The antibody Fv described here covered a surface of Elongin-B made mostly of loops. An acidic loop with hydrophobic residues at its center supplied most of the site, and a group of basic side chains supplied much of the rest.

Elongin-B sequence: TDVFLMIRRHKTTIFTDAKESSTVFELKRIVEGILKRPPDEQRLYKDDQLLDDSKTLGECGFTSQTARPQAPATVGLAFRADDVFETLRIESFSSPPELPDVMKPQDSGSGTNEQAVQ

Starting Fv: VH: QVQLQQSGPRLVRPSQTLSLTCAISGDSVSNDEYAWSWIRQSPSRGLEWLGRTYYDDKWHDDYAVSVKSRITVNPDTSRNQFTLQLNSVTPEDTALYYCARSFASTVPAHEPFPYWGQGTLVTVSS VL: QSALTQPASVSGSPGQSITISCTGTSSDVLKYKSVSWYQQHPDKAPKVLLYETSERRSGVSSRFSGSKSGNTASLTISGLQAEDQADYHCSSFTSNGQLVFGGGTKLTVL

In silico complex, binder last:
């Protein structure tokens, strides 16, 4: 089952989909491909809860019913630099974000693995 | 790797302005991931955070209440440095002054200071 | 006086454990706020050991641990070693966002 996510840090938003059975570590690999920071420099959060690398997204509470293409769930992201992790900080949107095409409403839309950064 | 190199005079007369410079290598003063602070240390008061500057769409500054009326922290992008100006000094301003880098945030105490300059001992006396 | 109170000195013998306290003069200083701990050897700049109350900087020995209960944060050093002899400073912030440091604690290893 697919879950649709916004991975958010500061002013950056990554839109992606993943399987409910994917691990938190696998999601960090997606982040690494986009933002070029290895998993050991990343922390991922659901709300204020730090997520364990070995847990699946489903085990962390992301479901296809709550993480939908038109209403993706938020995953918080913080980086390590200078041997310390920053505090989680996500800027509010100044305007509604533009969803990737595969997450927009359409009659015959199908899930594809797509990432976008805003 | 970031390095912070301090410079400035070591003796300042009362009522004058204390001016110190912190040159940055290995990063940019305008890097919006970080904030650039001045912290001082004296035997009587210990460590005191004085203020910071950081870039987030524009330049921002935050100053400690105790020195807010006398302090300015200025970035200089062309020289990749930031400066401390503390006006109207008295002997109570005698201290070891450090510059330091932290992550940028809205609350300075929320972020640690993993990198510090070498320190500059400034004596204020006549 | 600082809004964070530390004992002026603490001593211990090699191999022992010691704890350095950091107490807010107002419950608002430490009740919901993160704490950092710095080690400072003579003539050196402070080095952060812990942040977010209990998180170690990468490379800091697991002998250093931190905790907080109510209005008091604690730094515990287990297996005390001669090189641990230094000054230790806590930091946090006040309710109006001002960064504060404790007065510092001199640790002597006997």
């Amino acid at each position: 089952t697919d879950v649709f996510l916004m991975i958010r840090r500061h002013k950056t938003t990554i839109f992606t989909d993943a399987k409910e059975s994917s691990t938190v570590f696998e999601l960090k690999r997606i982040v690494e491909g986009i933002l070029k920071r290895p998993p050991d420099e990343q922390r991922l959060y659901k709300d204020d809860q730090l997520l364990d690398d070995s847990k699946t997204l489903g085990e962390c509470g992301f479901t296809s019913q709550t993480a939908r293409p038109q209403a993706p769930a938020t995953v918080g992201l913080a980086f390590r630099a200078d041997d310390v992790f920053e505090t989680l900080r996500i800027e509010s949107f100044s305007s509604p974000p533009e969803l990737p095409d595969v997450m927009k409403p359409q009659d015959s839309g199908s899930g594809t693995n797509e990432q976008a950064v805003q | 790797q970031v390095q912070l190199q301090q410079s400035g005079p070591r003796l300042v007369r009362p009522s004058q302005t204390l001016s110190l410079t912190c040159a940055i290598s290995g990063d940019s003063v305008s890097n919006d991931e970080y904030a650039w602070s001045w912290i001082r240390q004296s035997p009587s008061r210990g460590l005191e955070w004085l203020g910071r500057t950081y870039y987030d769409d524009k330049w921002h500054d935050d100053y400690a209440v105790s020195v807010k009326s006398r302090i300015t922290v200025n970035p200089d992008t062309s020289r990749n440095q930031f400066t401390l100006q503390l006006n109207s000094v008295t002997p109570e301003d005698t201290a070891l002054y450090y510059c330091a880098r932290s992550f940028a945030s809205t609350v300075p105490a929320h972020e640690p200071f993993p990198y510090w300059g070498q320190g500059t001992l400034v004596t204020v006396s006549s | 006086q600082s809004a964070l109170t530390q004992p002026a000195s603490v001593s211990g013998s090699p191999g022992q454990s010691i704890t350095i306290s950091c107490t807010g003069t107002s419950s608002d200083v430490l009740k919901y706020k993160s704490v950092s701990w710095y080690q400072q050897h003579p003539d050196k700049a402070p080095k952060v050991l812990l942040y977010e109350t209990s998180e170690r900087r990468s490379g800091v020995s697991s002998r250093f641990s931190g905790s907080k209960s109510g209005n008091t944060a604690s730094l515990t050093i287990s297996g005390l070693q001669a090189e641990d002899q230094a000054d230790y400073h806590c930091s946090s912030f006040t309710s109006n966002g001002q960064l504060v440091f404790g007065g510092g604690t001199k640790l002597t290893v006997l």

All structures and binding outcomes below were predicted by computation, and none came from an experiment. The prefixes H: and L: mark the antibody's heavy and light chains, and residues without a prefix belong to Elongin-B. Numbering runs sequentially along each chain.

In the starting model, H:Phe103 and L:Tyr51 lay against Val84 and Phe85, while H:Arg101 and L:Arg57 paired with Asp82 and Asp83, respectively. Acidic antibody residues met Arg9, Lys11 and Arg43. Each trial was built on, and compared with, the best design so far, called the parent.

Trial 1 made the substitution L:S58K in CDR-L2, where the serine had rested against Asp83 and hydrogen-bonded to its backbone. Predicted binding was improved, and the variant became the parent. The lysine kept the hydrogen bond between the two backbones and added packing against Arg80. Contact along its long side chain probably outweighed the repulsion between the two positive charges.

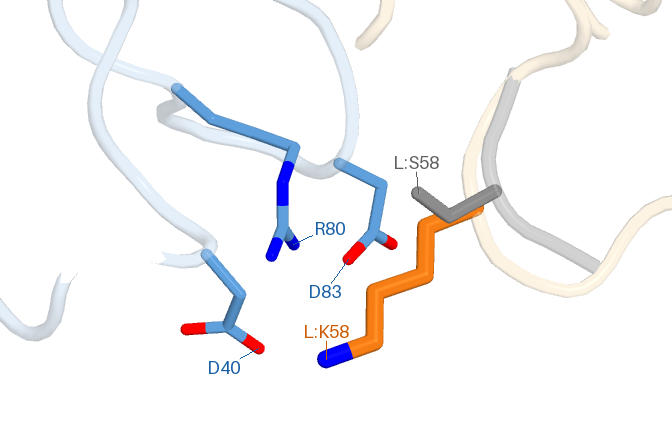
L:S58K is shown with Asp40, Arg80 and Asp83, with the old side chain gray, the new one orange and target residues blue. Here and below, any dashes link polar atoms that lie close in one sampled model; a bond that most other predictions lack is treated as absent in the text.

Trial 2 combined H:E33D/H110N. H:Glu33 had formed a salt bridge with Arg9 and a hydrogen bond to His10, close to the like-charged Glu86; H:His110 had no stable contact. The calculation favored the pair, and both were carried forward. The shorter aspartate gave up His10 but held Arg9 without approaching Glu86, while H:Asn110 grazed Thr87 and H:Glu111 settled against it. Relief of repulsion was a plausible cause, although neither substitution was tested alone.

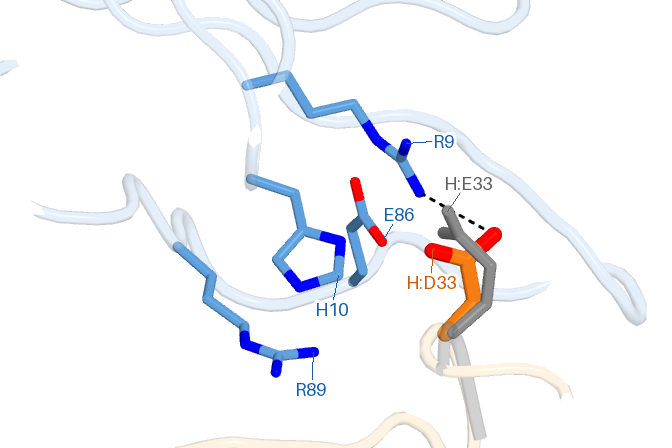
H:E33D is shown with Arg9, His10, Glu86 and Arg89.

Trial 3 introduced H:F113L/L:T53V at two positions that had made no lasting contact with the target. Predicted binding was essentially unchanged, and the parent was kept. Neither new side chain engaged Elongin-B. Elsewhere, added packing on Ala81 and Val84 may have offset the loss of packing on Thr87 and of two salt bridges, H:Asp56 to Arg89 and L:Glu52 to Arg43.

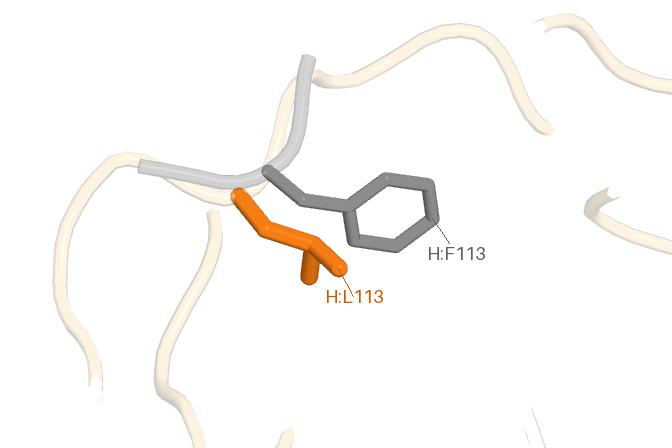
H:F113L is shown with no target residue near enough to draw.

Trial 4 tested H:Y34H/D57I/L:K58N. H:Tyr34 had brushed Ala81 and Asp82, H:Asp57 had paired with Lys11, and L:Lys58 had lain against Arg80 and Asp83. The variant was predicted to bind far worse. It could not be placed reliably on the target, so its contacts were unknown. Removing a charged partner of Lys11 and the lysine gained in trial 1 could both have contributed.

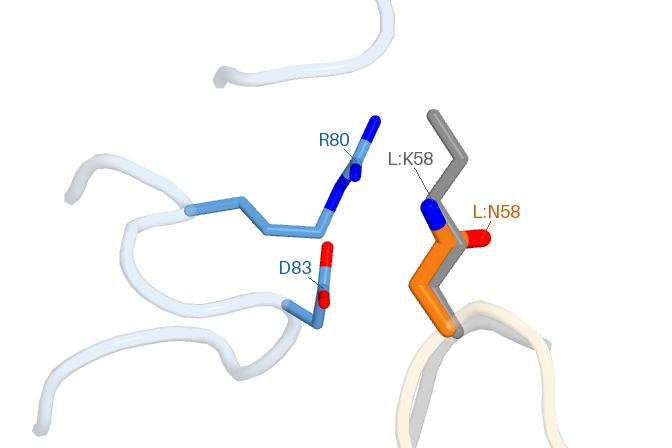
L:K58N is shown with Arg80 and Asp83.

Trial 5 made the single substitution H:E111G in CDR-H3. The glutamate had packed against Thr87 and formed hydrogen bonds with it. Predicted binding stayed about the same, so the parent remained. Glycine made no persistent contact, and the two salt bridges lost in trial 3 disappeared again, but H:Pro114 gained contact with Val84. The glutamate's interactions thus appeared dispensable.

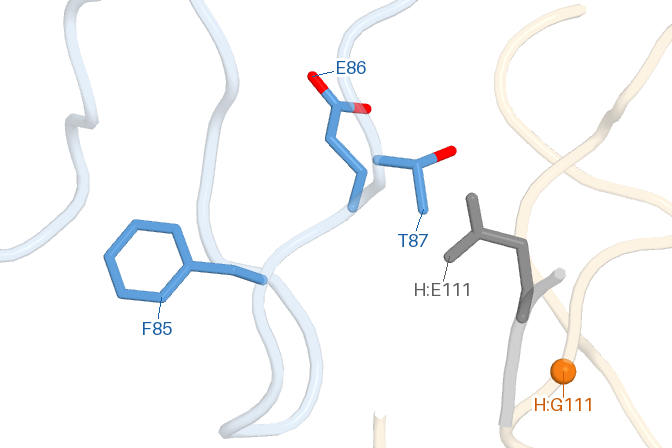
H:E111G is shown with Phe85, Glu86 and Thr87.

Trial 6 combined H:N110L/E111G/L:K58S, changing two residues that had touched Thr87 and the lysine beside Arg80. Predicted binding was reduced. Neither new heavy-chain residue held the target, and the serine kept Asp83 but not Arg80. Because H:E111G alone had been neutral, reversal of trial 1 was a likely cause, though the leucine may have shared in it.

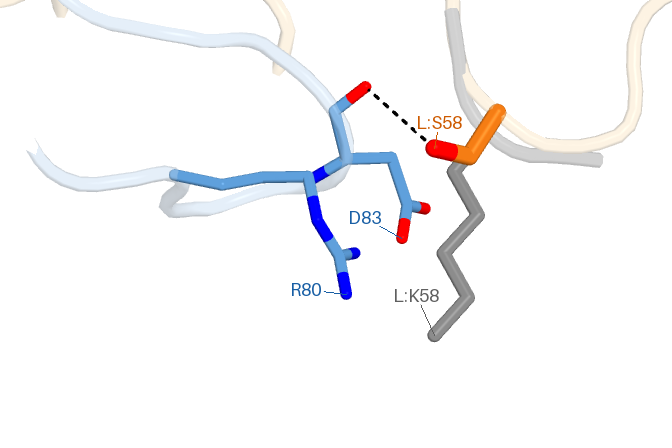
L:K58S is shown with Arg80 and Asp83.

In trial 7, H:E111H/P114H/L:E55D replaced residues that had contacted Thr87, Asp82 and Arg43, respectively. The calculation strongly disfavored the set. Each new residue still met the same partner, and H:His114 also reached Val84. However, the salt bridge from L:Arg57 to Asp83 was lost, along with those from H:Asp56 to Arg89 and L:Glu52 to Arg43. The latter two had been lost before without penalty, which pointed tentatively to the Asp83 bridge or to a poor fit of the histidines.

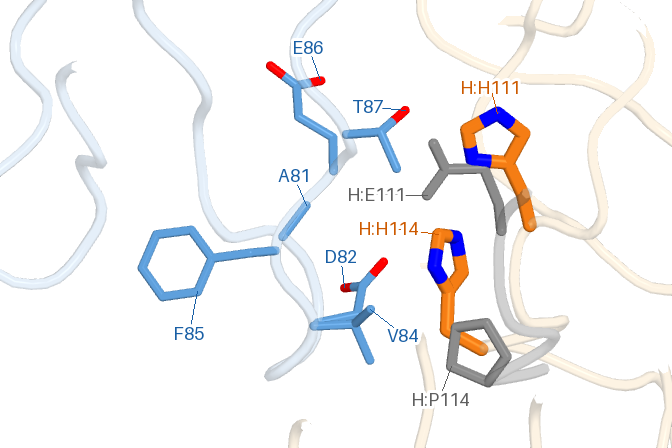
H:E111H/P114H is shown with Ala81, Asp82 and Val84 through Thr87.

Trial 8 made H:D33E/N110P/L:K58S. In the parent, these positions had bridged to Arg9, skimmed Thr87 and packed against Arg80 and Asp83. The changes were predicted to destabilize the complex greatly. H:Glu33 kept Arg9 but again lay near Glu86, the proline made no regular contact, and the packing on Arg80 vanished. Undoing two earlier substitutions probably mattered, and proline may also have constrained CDR-H3.

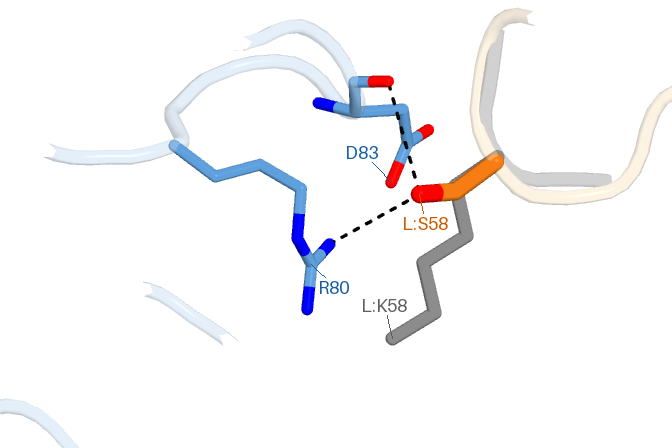
L:K58S is shown beside Arg80 and Asp83.

Trial 9 introduced H:D32S/L:Y51W/R57N. H:Asp32 had paired with Lys11 and touched His10 and Arg89. The framework residue L:Tyr51 had covered Val84 and Phe85 and hydrogen-bonded to the Phe85 backbone, while L:Arg57 had bridged to Asp83 and leaned on Val84. Predicted binding was sharply reduced, and no dependable model of the complex emerged. Neutral side chains could not have preserved the salt bridges, and tryptophan may have been too bulky, but these effects were not separated.

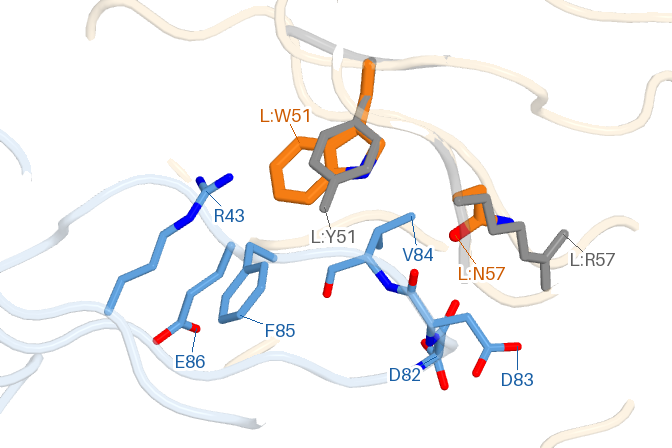
L:Y51W/R57N is overlaid on the parent's pose, with Arg43 and Asp82 through Glu86.

Trial 10 paired H:R101S/N110T. The arginine had formed a salt bridge with Asp82, whereas the asparagine had only lightly touched Thr87. This variant was predicted to bind much worse, and its position on the target was uncertain. Loss of the arginine was the likelier cause, since serine has neither its reach nor its charge.

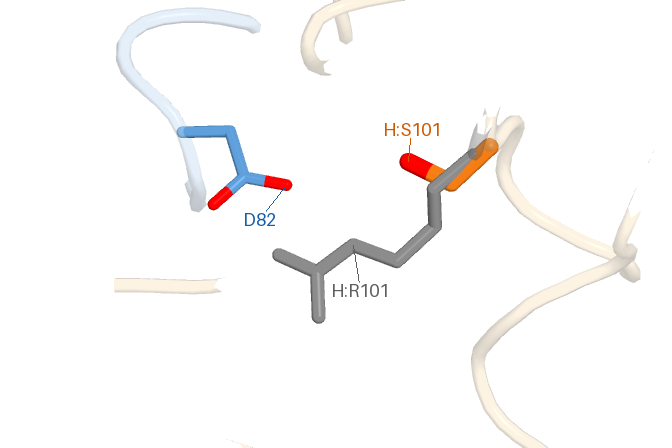
H:R101S is overlaid on the parent's pose, with Asp82.

Trial 11 tested H:F103I/S105Q. H:Phe103 had spanned Ala81, Val84, Phe85 and Glu86, and H:Ser105 had just reached Arg89. The calculation disfavored the pair. Isoleucine retained only Glu86, while glutamine gained a hydrogen bond to Thr87. The smaller, branched side chain apparently could not cover the loop as the flat ring had.

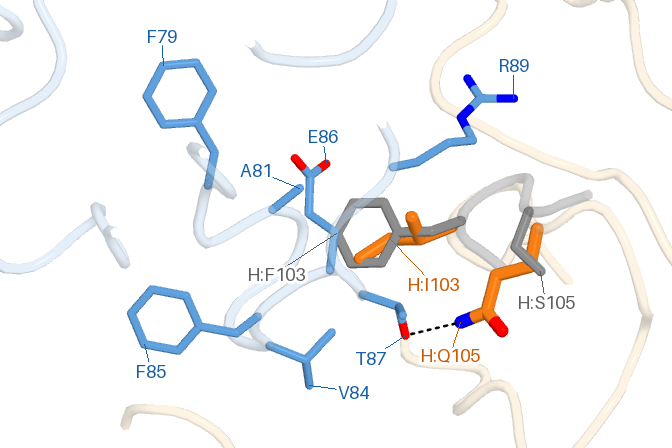
H:F103I/S105Q is shown with Phe79, Ala81, Val84 through Thr87, and Arg89.

Trial 12 combined H:N110F/L:K58S/N96S. H:Asn110 had lain at the edge of Thr87 and L:Lys58 against Arg80 and Asp83, while L:Asn96 had no consistent partner. Predicted binding was greatly reduced. Phenylalanine merely grazed Thr87, L:Ser96 remained unengaged, and L:Ser58 lacked the Arg80 contact. The Arg89 salt bridge and the packing of H:Glu111 were also lost. Removing the lysine probably contributed, but the contacts did not explain the size of the drop.

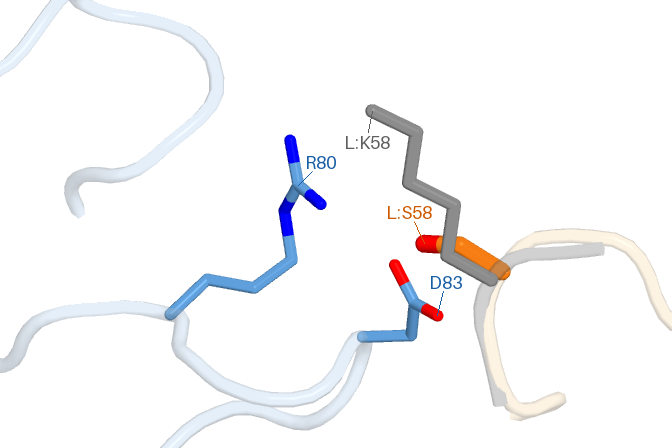
L:K58S is shown next to Arg80 and Asp83.

Trial 13 made H:D56A/R101A/S105R. H:Asp56 had bridged to Lys11 and Arg89 near Glu91, H:Arg101 had paired with Asp82, and H:Ser105 had brushed Arg89. The calculation heavily disfavored the variant and gave no trustworthy binding geometry. Both alanines removed complementary charges, and the new arginine may have repelled Arg89. As in trial 10, the result suggested a need for H:Arg101 without isolating it.

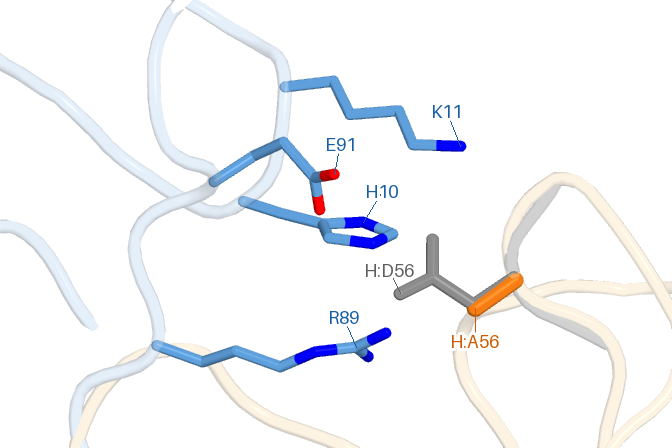
H:D56A is overlaid on the parent's pose, with His10, Lys11, Arg89 and Glu91.

Trial 14 changed consecutive CDR-H3 residues with H:E111G/P112V/F113L. The glutamate had held Thr87, the proline had rested on Val84, and the phenylalanine had no stable contact. The variant was predicted to bind better and became the parent. Of the new residues, only valine touched the target, faintly, at Val84. Elsewhere, H:Tyr34 packed against Ala81, H:Pro114 reached Val84, and L:Glu52 exchanged its Arg43 salt bridge for a hydrogen bond to Thr87; H:Asp56 lost its bridge to Arg89. H:E111G and H:F113L had each appeared in neutral trials, so H:P112V or the combination may have let the loop settle more favorably.

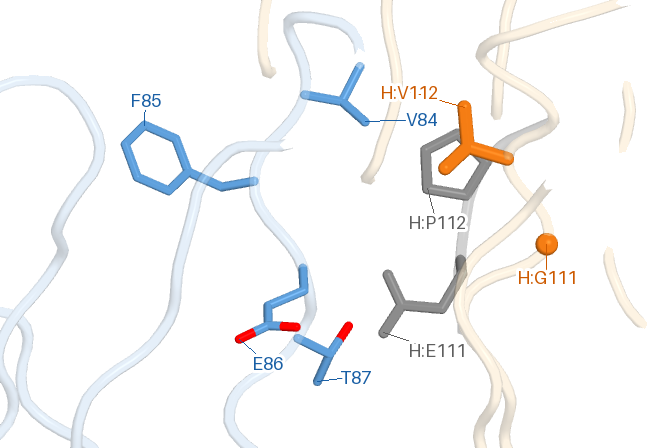
H:E111G/P112V is shown with Val84, Phe85, Glu86 and Thr87.

Trial 15 introduced H:P114D, replacing a proline that had packed against Asp82 and Val84. The substitution was predicted to destabilize the complex. Aspartate made only glancing contact with Ala81 and Val84, and L:Glu52 lost Thr87, although the Arg89 bridge returned and H:Val112 packed on Val84. A carboxylate probably suited this acidic and nonpolar surface less well than the proline ring.

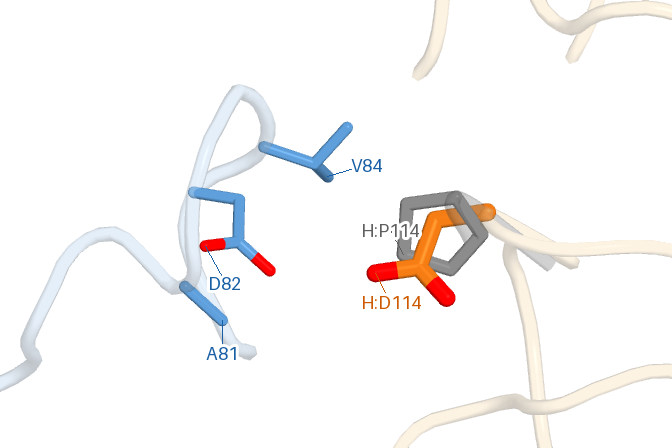
H:P114D is shown with Ala81, Asp82 and Val84.

Trial 16 paired H:F103H/L:K58S. The phenylalanine had covered Ala81 and Val84 through Glu86, and the lysine had met Arg80 and Asp83. Predicted binding was reduced. Histidine hydrogen-bonded to the backbones of Ala81 and Val84 but lost Phe85, and serine formed a hydrogen bond to Arg80 in place of packing. At one or both sites, polar contacts seemingly failed to repay the lost packing.

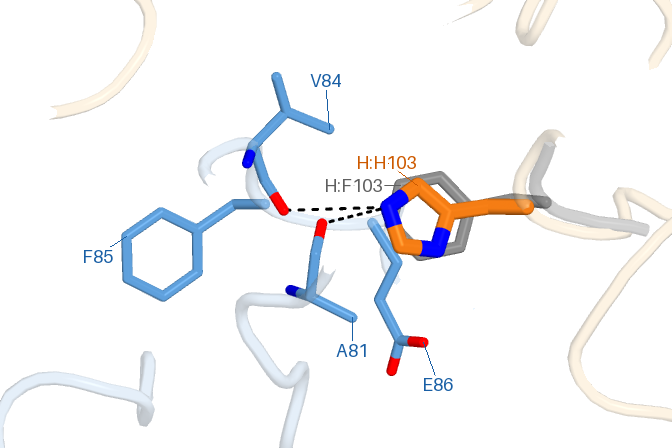
H:F103H is shown with Ala81, Val84, Phe85 and Glu86.

The best design came from trial 14. It carried H:E33D/H110N/E111G/P112V/F113L/L:S58K and was predicted to bind far better than the starting Fv.

Final Fv: VH: QVQLQQSGPRLVRPSQTLSLTCAISGDSVSNDDYAWSWIRQSPSRGLEWLGRTYYDDKWHDDYAVSVKSRITVNPDTSRNQFTLQLNSVTPEDTALYYCARSFASTVPANGVLPYWGQGTLVTVSS VL: QSALTQPASVSGSPGQSITISCTGTSSDVLKYKSVSWYQQHPDKAPKVLLYETSERRKGVSSRFSGSKSGNTASLTISGLQAEDQADYHCSSFTSNGQLVFGGGTKLTVL

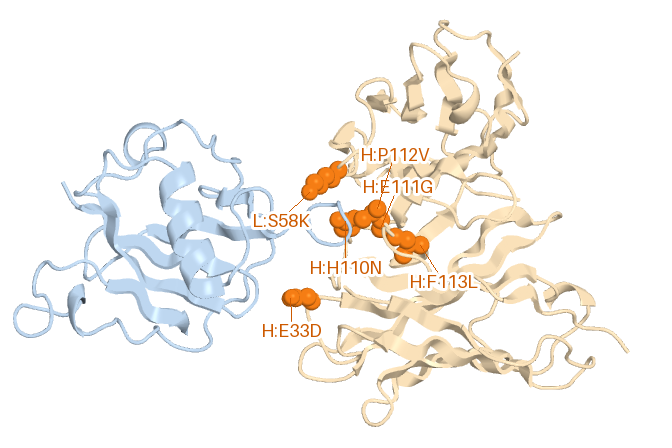
The final complex is shown with Elongin-B pale blue, the Fv pale orange and the side chains that differ from the start as orange spheres.

Overall, the predictions favored a binder that covered the hydrophobic center of the target loop and matched the charges around it. The center was held by aromatic rings at H:Phe103 and L:Tyr51 and by the nonpolar ring of H:Pro114. Around it, H:Arg101 and L:Arg57 met Asp82 and Asp83, heavy-chain aspartates 32, 56 and 57 met Lys11, the short H:Asp33 met Arg9, and L:Glu55 met Arg43. The long side chain of L:Lys58 was preferred to serine, whereas heavy-chain positions 111 to 113 tolerated change. Single substitutions supported L:Lys58 and H:Pro114 directly; the other preferences were inferred from contacts and combined changes. The predictions argued against removing the charged partners of Lys11, Asp82 and Asp83, placing an acid at H:114, or giving H:103 a smaller or more polar side chain.